# An antibody Fv against rabbit cystatin-C

The target was cystatin-C from Oryctolagus cuniculus: ARTRQSPRLLGGLEDVDAQEKDVQRALGFAESEYNKGSNDRYHSRALQVVRARRQIVSGVKYYLDVLIGRTTCTKTQTNLANCPFHDQPDLQRKMLCSFEIYSVPWLNKISLLKSDCQNA

The starting Fv, with each chain numbered sequentially: VH: EVQLVQSGAEVKKPGASVKVSCKASGYTLTSHAMHWVRQAPGQGLEWIGGIVILIDEAKYRRKFQGRVTMTADTSTSTVYMELSSLRSEDTAVYYCTRLYSTPTTYYFDYWGQGTLVTVSS VL: DVQVTQSPSSLSASVGDRVTITCRSSQSVGFSNYKNALSWYLHKPGKAPQLLIYGASTRASGVPDRFSGSGSGTDFTLTISSLQPEDFATYYCLQISSTSTTFGQGTKVEIK

Computed backbone of the complex, before any changes:
Amino acid sequence: ARTRQSPRLLGGLEDVDAQEKDVQRALGFAESEYNKGSNDRYHSRALQVVRARRQIVSGVKYYLDVLIGRTTCTKTQTNLANCPFHDQPDLQRKMLCSFEIYSVPWLNKISLLKSDCQNA
Amino acid sequence: EVQLVQSGAEVKKPGASVKVSCKASGYTLTSHAMHWVRQAPGQGLEWIGGIVILIDEAKYRRKFQGRVTMTADTSTSTVYMELSSLRSEDTAVYYCTRLYSTPTTYYFDYWGQGTLVTVSS
Amino acid sequence: DVQVTQSPSSLSASVGDRVTITCRSSQSVGFSNYKNALSWYLHKPGKAPQLLIYGASTRASGVPDRFSGSGSGTDFTLTISSLQPEDFATYYCLQISSTSTTFGQGTKVEIK
Repeated sequence: ARTRQSPRLLGGLEDVDAQEKDVQRALGFAESEYNKGSNDRYHSRALQVVRARRQIVSGVKYYLDVLIGRTTCTKTQTNLANCPFHDQPDLQRKMLCSFEIYSVPWLNKISLLKSDCQNA
Repeated sequence: EVQLVQSGAEVKKPGASVKVSCKASGYTLTSHAMHWVRQAPGQGLEWIGGIVILIDEAKYRRKFQGRVTMTADTSTSTVYMELSSLRSEDTAVYYCTRLYSTPTTYYFDYWGQGTLVTVSS
Repeated sequence: DVQVTQSPSSLSASVGDRVTITCRSSQSVGFSNYKNALSWYLHKPGKAPQLLIYGASTRASGVPDRFSGSGSGTDFTLTISSLQPEDFATYYCLQISSTSTTFGQGTKVEIK
């Protein structure tokens, strides 16, 4: 019987591990863009990556569904990666966001194509 | 099947501009970057630049920066390369080629038939 | 900028010969997840270039088994195990990275 490799389908989405290095870079970019566009003086960061998918299209498109939580740090502070989350009801804020990020490594370019967030 | 069909040969004088077209069929134009490569008589292949059509972003080899512009028209599935301030050393066959991307590599999988551009006094 | 040097620049060979062409990059080929973004092309006068090998070692669809590629980092090799009449052409390697996209200068394979 003939050995057959499955053809790679253009535009196909695949679920990926959020801990892969390239996915983590895309997540960091999404967090940065979220904070740039937010009117909140508190910094927010990912509580949980709900789902990560990847699509190869001239580069890599990432589809990240992320639970974003408000932290106790302001955006002007340094070393924001480990800021604790607000846990008081009046200050706590969680957002479920869907990000589409397009990375083109041979251009050294990363772009946020779409961002859709709603209260969690 | 994927096909890339280029515009016909051009003869230009020094200092003029040339705009070469590359019509793509058999795939969605925005799903792949398009690159341009040339070969001057007696020379090897030379990369000129490429355009990521999805985001309308181009990168050019340094020696062409300022003289080359790459554009795309998705309604006609056509990519263009315009080279200005032509010199005799720009005489070459110009190819469009599609960049194919995998999670781990890049390569040029399909090529246009080539367009001869001749620059002479 | 990355320099890419092929060796030899030209060679003469007979049908049936084993031919080896090398490609050396001034910097390790690769970027992030894109290790060995190195490909090989065949080019004949009056025709468009044709992809032979991608990812350093993977044969493109429809390319005969006599073509093989190997290597990593800075040193890469294209081998033609038994040269055929249609294989007389100029061969190019290509590296793609975030800093540059560079062809080797080419290797012309001629009939002896």

All structures and binding outcomes here were predicted by a model, and none was measured in an experiment.

## Heavy CDR2 and light CDR1

Round 1 tried heavy Val52Asn/light Ser32Gln. The valine lay against target Tyr102, Val104, Trp106 and Leu107, and the serine hydrogen-bonded to target Arg25. The variant was predicted to bind worse. The model could not place it reliably, and neither change could be blamed alone. The starting design remained the parent sequence, the basis for further changes.

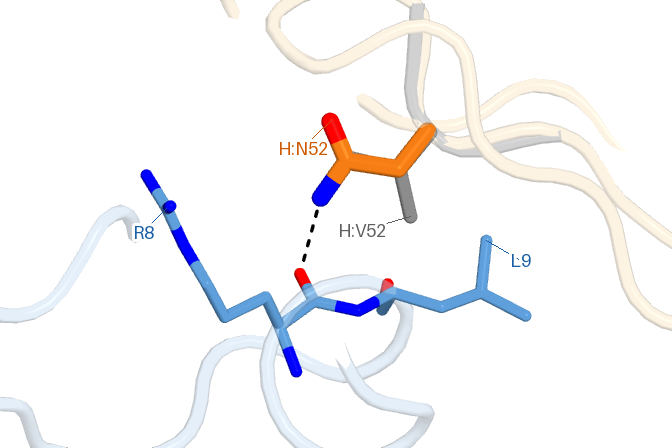
Heavy Val52Asn, with the old binder laid onto the new pose, the old side chain gray, the new one orange and target Arg8 and Leu9 blue. Dashes in these pictures mark polar contacts in a single prediction; the text follows the consensus of the predictions, so the two can differ.

Round 2 introduced heavy Ala33Tyr/Val52Tyr/Ser101Tyr. Like the valine, heavy Ala33 touched target Trp106, and its backbone bonded to target Ser58. Heavy Ser101 only grazed target Ile56, Ser58 and Gly59. The modelled interaction got weaker, and the changes were dropped. No dependable pose emerged, perhaps because the added rings crowded the interface.

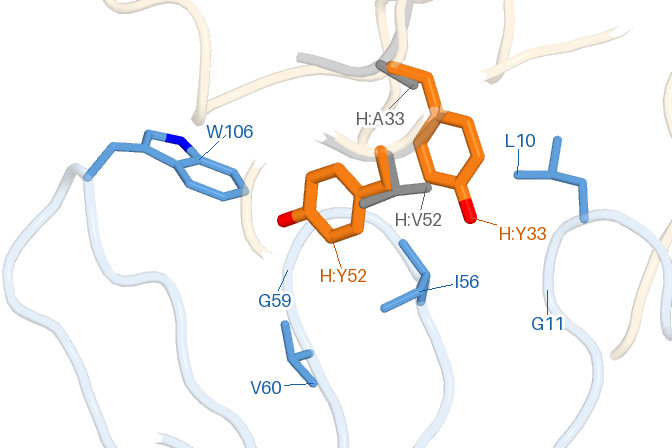
Heavy Ala33Tyr/Val52Tyr, with the old binder laid onto the new pose, near target Leu10, Ile56 and Trp106.

Round 3 made the single change light Ser32Asp, at the serine bonded to target Arg25. This was predicted to strengthen binding and entered the parent sequence. The aspartate rested against that arginine and formed a salt bridge, so pairing opposite charges probably explained the gain.

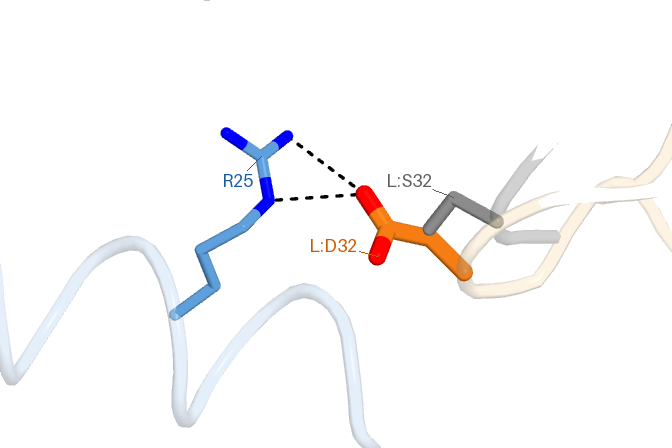
Light Ser32Asp beside target Arg25.

## Around target Trp106, Ser58 and Asp22

Round 4 combined heavy His35Phe/Ala58Trp with light Ser98Ile. The histidine lay against target Trp106, the alanine brushed target Leu107, and the serine skimmed target Pro105, Trp106 and Asn108. By the model, this variant was far less likely to bind, and it was discarded. Its pose was uncertain, although extra bulk around the target's tryptophan was a possible cause.

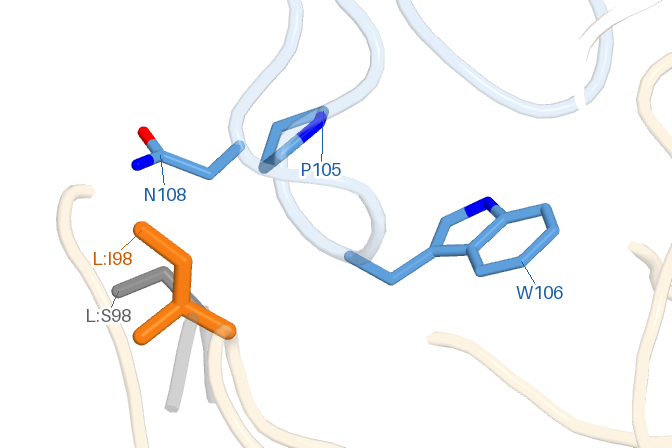
Light Ser98Ile with target Pro105, Trp106 and Asn108.

Round 5 tested heavy Ser31Arg, where the serine's backbone hydrogen-bonded to target Ser58. The change was predicted to be severely damaging and was not kept. The model found no convincing arrangement. Arginine offers the same backbone groups, so the trouble presumably came from its large, charged side chain.

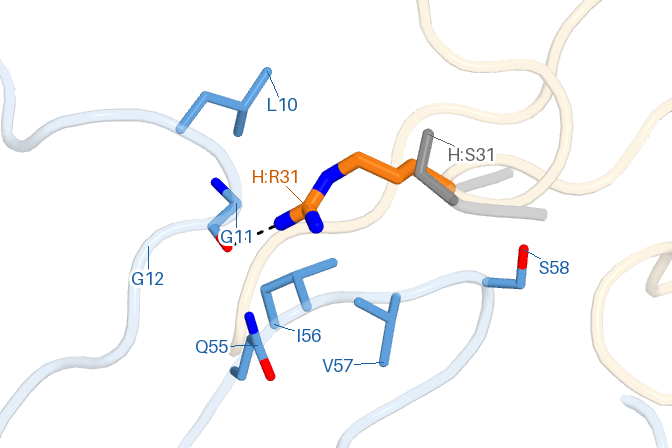
Heavy Ser31Arg among target Leu10, Gly11, Val57 and Ser58.

In round 6, light Asn33Gly removed a side chain that touched and hydrogen-bonded to target Asp22. Predicted binding weakened, so the asparagine stayed. Glycine made only faint contact with target Arg25. Elsewhere, heavy Thr28, Val52 and Leu54 gained contacts with target Leu9, Tyr102 and Val57, respectively, while heavy Glu57 left target Leu107. These shifts apparently did not make up for the lost hydrogen bond.

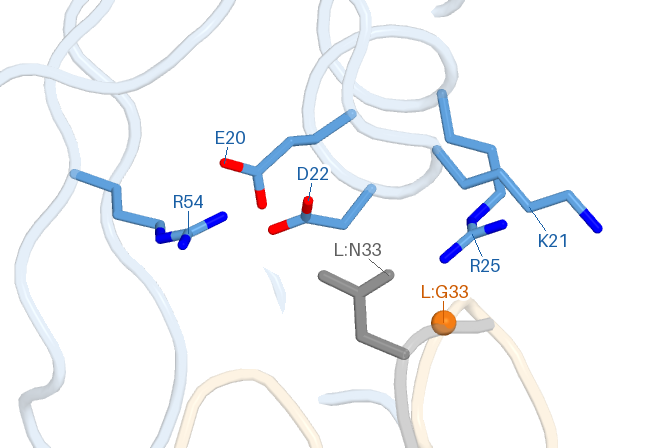
Light Asn33Gly near target Lys21, Asp22 and Arg25.

## The heavy and light CDR3 loops

Round 7 made heavy Tyr100Gly, taking away a ring that rested on target Leu10. The variant was predicted to bind far worse and was set aside. No reliable complex was obtained. Losing hydrophobic surface could have been responsible, as could the flexibility that glycine adds to a loop.

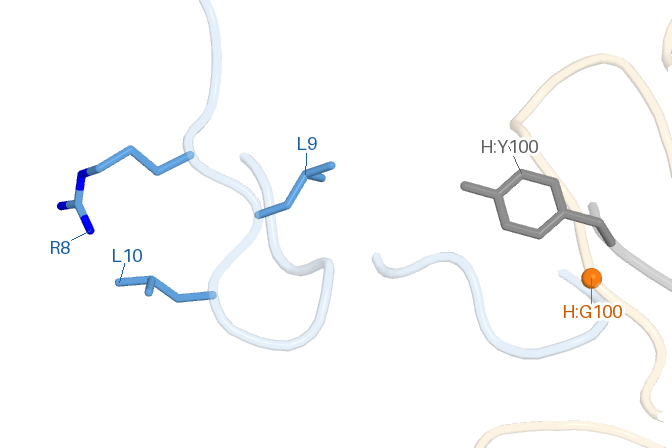
Heavy Tyr100Gly with target Arg8, Leu9 and Leu10.

Round 8 paired heavy His35Phe/Ala58Ile with light Ser98Asp. The histidine contacted target Trp106, while the alanine and serine lay at the fringe of target Pro105 to Asn108. The modelled interaction weakened, leaving the parent sequence unchanged, and the pose was unresolved. Heavy His35Phe was shared with round 4, which made it a suspect, but it was never tested alone.

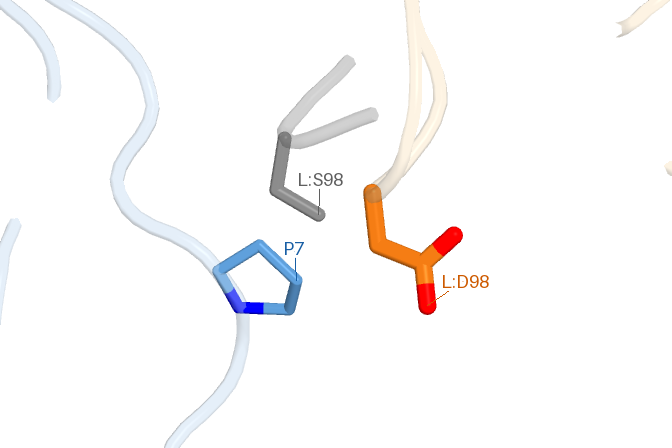
Light Ser98Asp near target Pro7, with the old binder laid onto the new pose.

Round 9 tried heavy Ser101Leu, at a serine that scarcely reached target Ile56. The change was predicted to be tolerated, without benefit, and was not adopted. Leucine settled against target Ile56 and Gly59, heavy Leu54 met target Val57, and light Ser98 met target Asn108. However, heavy Val52 lost target Leu107, and heavy Lys59 lost its bond to the backbone of target Trp106. Gains and losses may have cancelled.

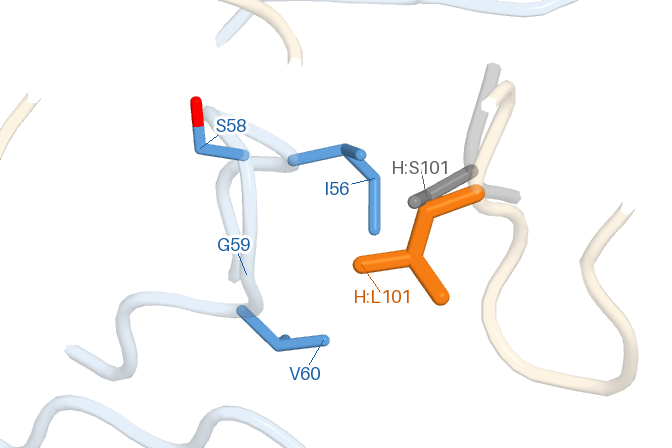
Heavy Ser101Leu beside target Ile56, Ser58, Gly59 and Val60.

## Facing target Tyr102 to Leu107

Round 10 tested heavy Val52Asn alone. In this parent sequence, the valine contacted target Trp106 and Leu107. The change was predicted to be advantageous and was carried forward. Asparagine hydrogen-bonded to target Tyr102 and the backbone of target Ser58, while heavy Leu54 gained contact with target Val57. The amide probably helped by satisfying polar groups that valine could not. The loss in round 1 had thus been a poor guide to this change in a different setting.

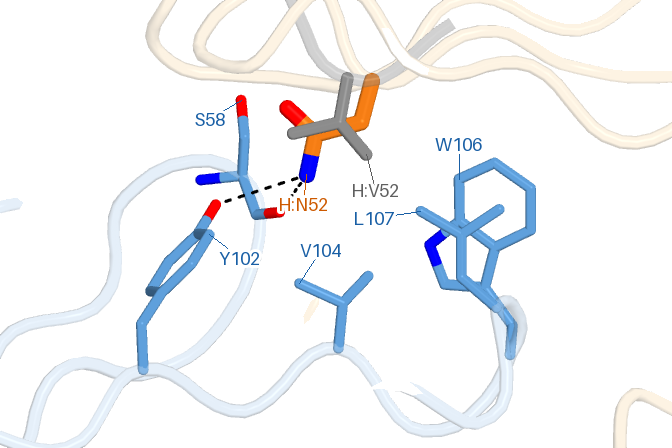
Heavy Val52Asn with target Ser58, Tyr102, Trp106 and Leu107.

Round 11 made heavy Tyr106Met, replacing a ring that lay against target Pro105 and Trp106. Predicted binding was about the same, and the tyrosine stayed. Methionine retained the tryptophan contact. Heavy His32, Lys59 and Pro103 picked up target Leu10, Trp106 and Arg8, respectively, while light Phe31 lost target Pro105. A flexible hydrophobic side chain seemed an adequate substitute for the ring.

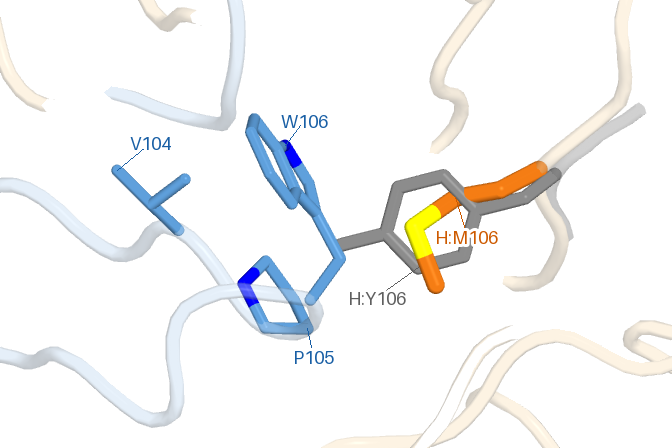
Heavy Tyr106Met next to target Val104, Pro105 and Trp106.

Round 12 introduced heavy Asn52Ser/Pro103Arg. The asparagine bridged target Ser58 and Tyr102, and the proline leaned on target Arg54 and Ile56. The pair was predicted to weaken binding and was dropped. The shorter serine lost the asparagine's hydrogen bonds, and backbone bonds to target Ser58 from heavy residues 30 to 32 gave way to bonding from heavy Ala33. The new arginine formed a salt bridge with target Glu20 but also pressed against the positive target Arg54. Either the lost bonds or the repulsion could have explained the result.

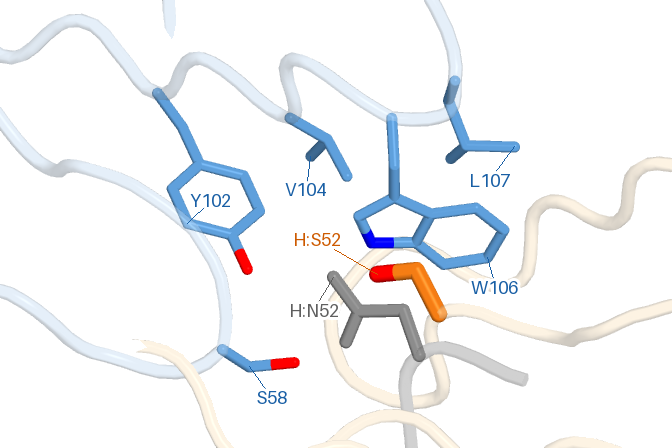
Heavy Asn52Ser with target Ser58, Tyr102 and Trp106.

## The heavy loops around target Val57 and Ser58

Round 13 tried heavy Ser31Met/light Asp32Gln. The serine held target Ser58 through its backbone, and the aspartate by now lay against target Lys21. The modelled interaction got stronger, and both changes joined the parent sequence. Methionine kept the backbone-to-backbone bond and added contact with target Gly11 and Val57, while glutamine lay along target Arg25. An uncharged chain may have suited heavy position 31 better than the arginine of round 5, though the credit could not be divided between the changes.

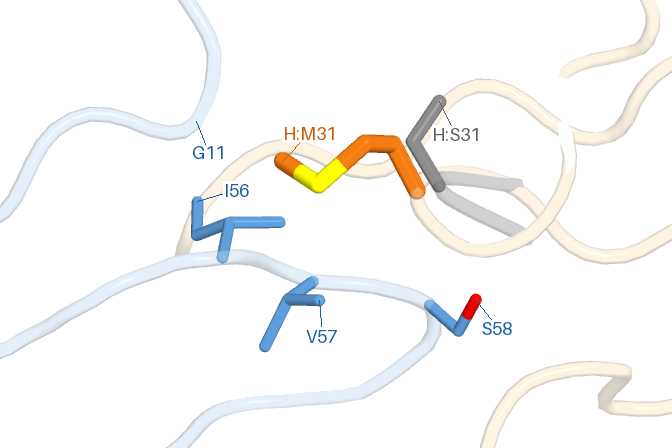
Heavy Ser31Met beside target Gly11, Val57 and Ser58.

Round 14 made heavy Thr30Gln, at a residue whose backbone bonded to target Ser58. The model rated the variant less likely to bind, so threonine was retained. Glutamine hardly met that serine, and heavy His32 also lost its bond there, although heavy Ala33 and Asn52 formed new ones. Heavy Leu54 and Ile55 left target Val57 and Lys109. The loops seemed to have settled less favorably, despite a new salt bridge between heavy Glu1 and target Arg2.

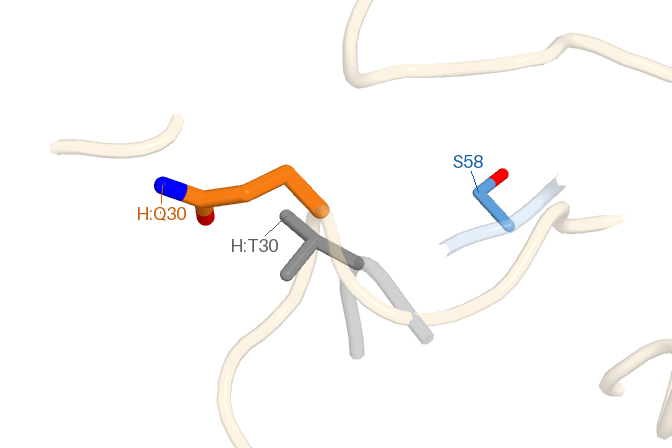
Heavy Thr30Gln beside target Ser58.

Round 15 tested the reversal heavy Asn52Val, removing an amide bonded to target Tyr102. It was predicted to be damaging and was rejected. Valine returned to target Trp106 and Leu107. Heavy Met31 and Ser101 gained bonds to target Ser58, but heavy Ala33 and Ile55 lost contact with target Trp106 and Lys109. Together with round 10, this suggested that hydrogen bonding mattered more here than hydrophobic contact.

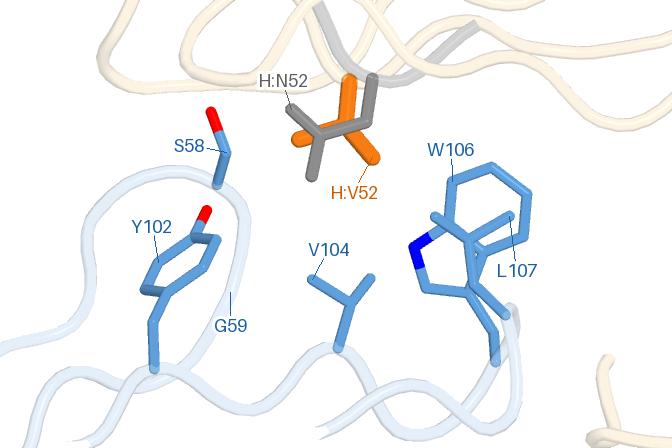
Heavy Asn52Val among target Ser58, Tyr102, Trp106 and Leu107.

Round 16 introduced heavy Met31Ser/Leu54Ile. The methionine side chain touched target Gly11 and Val57, and the leucine touched target Val57 and Tyr102. This variant was predicted to bind worse and went no further. Serine kept only the backbone bond to target Ser58, whereas isoleucine preserved the leucine's partners and also reached target Ser58. Losing the methionine's packing was a plausible cause, but nearby hydrogen bonds also rearranged, and the isoleucine could have contributed.

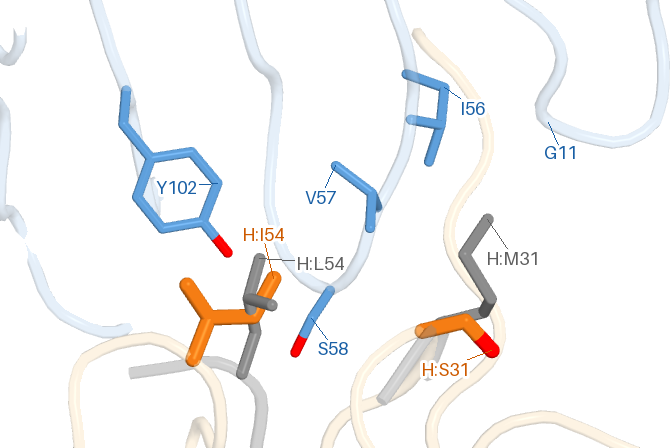
Heavy Met31Ser/Leu54Ile with target Gly11, Val57, Ser58 and Tyr102.

## Around target Arg25 and Arg54

Round 17 tried heavy Leu54Ile/light Gln32Gly. The leucine sat against target Val57 and Tyr102, and the glutamine against target Arg25. The modelled interaction became much weaker, and neither change was kept. Isoleucine held the same partners, but glycine nearly lost the arginine, which may have been costly. As in round 16, bonds to target Ser58 shifted and heavy Ile55 left target Lys109, so isoleucine's branching near the backbone may also have disturbed the fit.

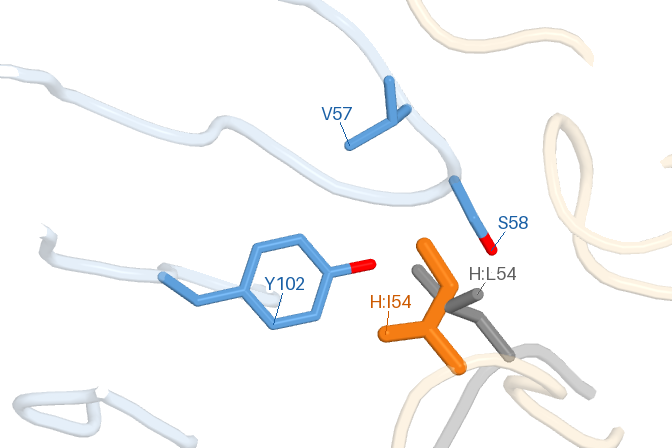
Heavy Leu54Ile near target Val57, Ser58 and Tyr102.

Round 18 made heavy His32Val/Pro103Glu/Tyr106Met. The histidine touched target Leu10 and bonded through its backbone to target Ser58. The proline met target Arg54 and Ile56, and the tyrosine met target Trp106. The variant was predicted to bind better and became the parent sequence.

Valine preserved the histidine's contacts, and methionine lay against target Pro105 and Trp106. Glutamate formed salt bridges with target Arg8 and Arg54, though it also came close to the acidic target Glu20 and Asp22. Heavy Tyr27 reached target Leu10, while light Asn33 lost a bond to target Arg25. The salt bridges offered a likely explanation, since heavy Tyr106Met alone had been neutral, but no variant isolated the glutamate.

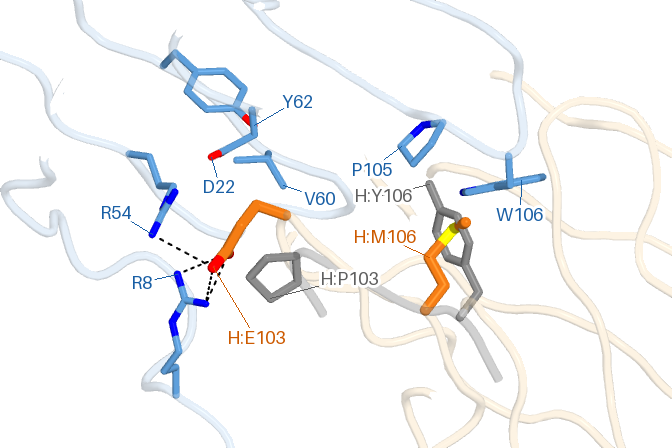
Heavy Pro103Glu/Tyr106Met with target Arg8, Asp22, Arg54, Pro105 and Trp106.

## The whole interface

The best design came from round 18 and was predicted to bind far better than the start, with a confidently modelled interface. It carried heavy Ser31Met/His32Val/Val52Asn/Pro103Glu/Tyr106Met and light Ser32Gln. These included both changes rejected in round 1, a sign of how much the surrounding sequence mattered.

Its sequence was: VH: EVQLVQSGAEVKKPGASVKVSCKASGYTLTMVAMHWVRQAPGQGLEWIGGINILIDEAKYRRKFQGRVTMTADTSTSTVYMELSSLRSEDTAVYYCTRLYSTETTMYFDYWGQGTLVTVSS VL: DVQVTQSPSSLSASVGDRVTITCRSSQSVGFQNYKNALSWYLHKPGKAPQLLIYGASTRASGVPDRFSGSGSGTDFTLTISSLQPEDFATYYCLQISSTSTTFGQGTKVEIK

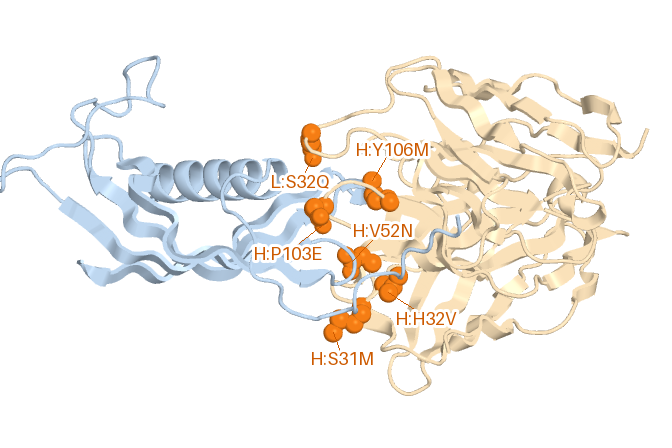
The whole final complex, with the target pale blue, the binder pale orange and side chains that differ from the start as orange spheres.

The predictions favored a binder that held target Ser58 with the backbone of heavy residues 30 to 32 and linked it to target Tyr102 through heavy Asn52, the best-supported side-chain choice. Heavy Ala33, His35, Lys59 and Leu99 surrounded target Trp106, with either methionine or tyrosine at heavy position 106, while light Phe31 and Tyr34 covered target Pro105. Heavy Met31 and Tyr100 supplied hydrophobic surface for target Leu10, and heavy Leu54 and Ile55 did so for target Tyr102.

Near the target's arginines, the favored designs had glutamate at heavy position 103 and aspartate or glutamine at light position 32. The predictions argued against arginine at heavy position 31 and glycine at heavy position 100 or light position 33. Less certainly, because the changes came in groups, they discouraged added bulk around target Trp106, isoleucine at heavy position 54, arginine at heavy position 103 and glycine at light position 32.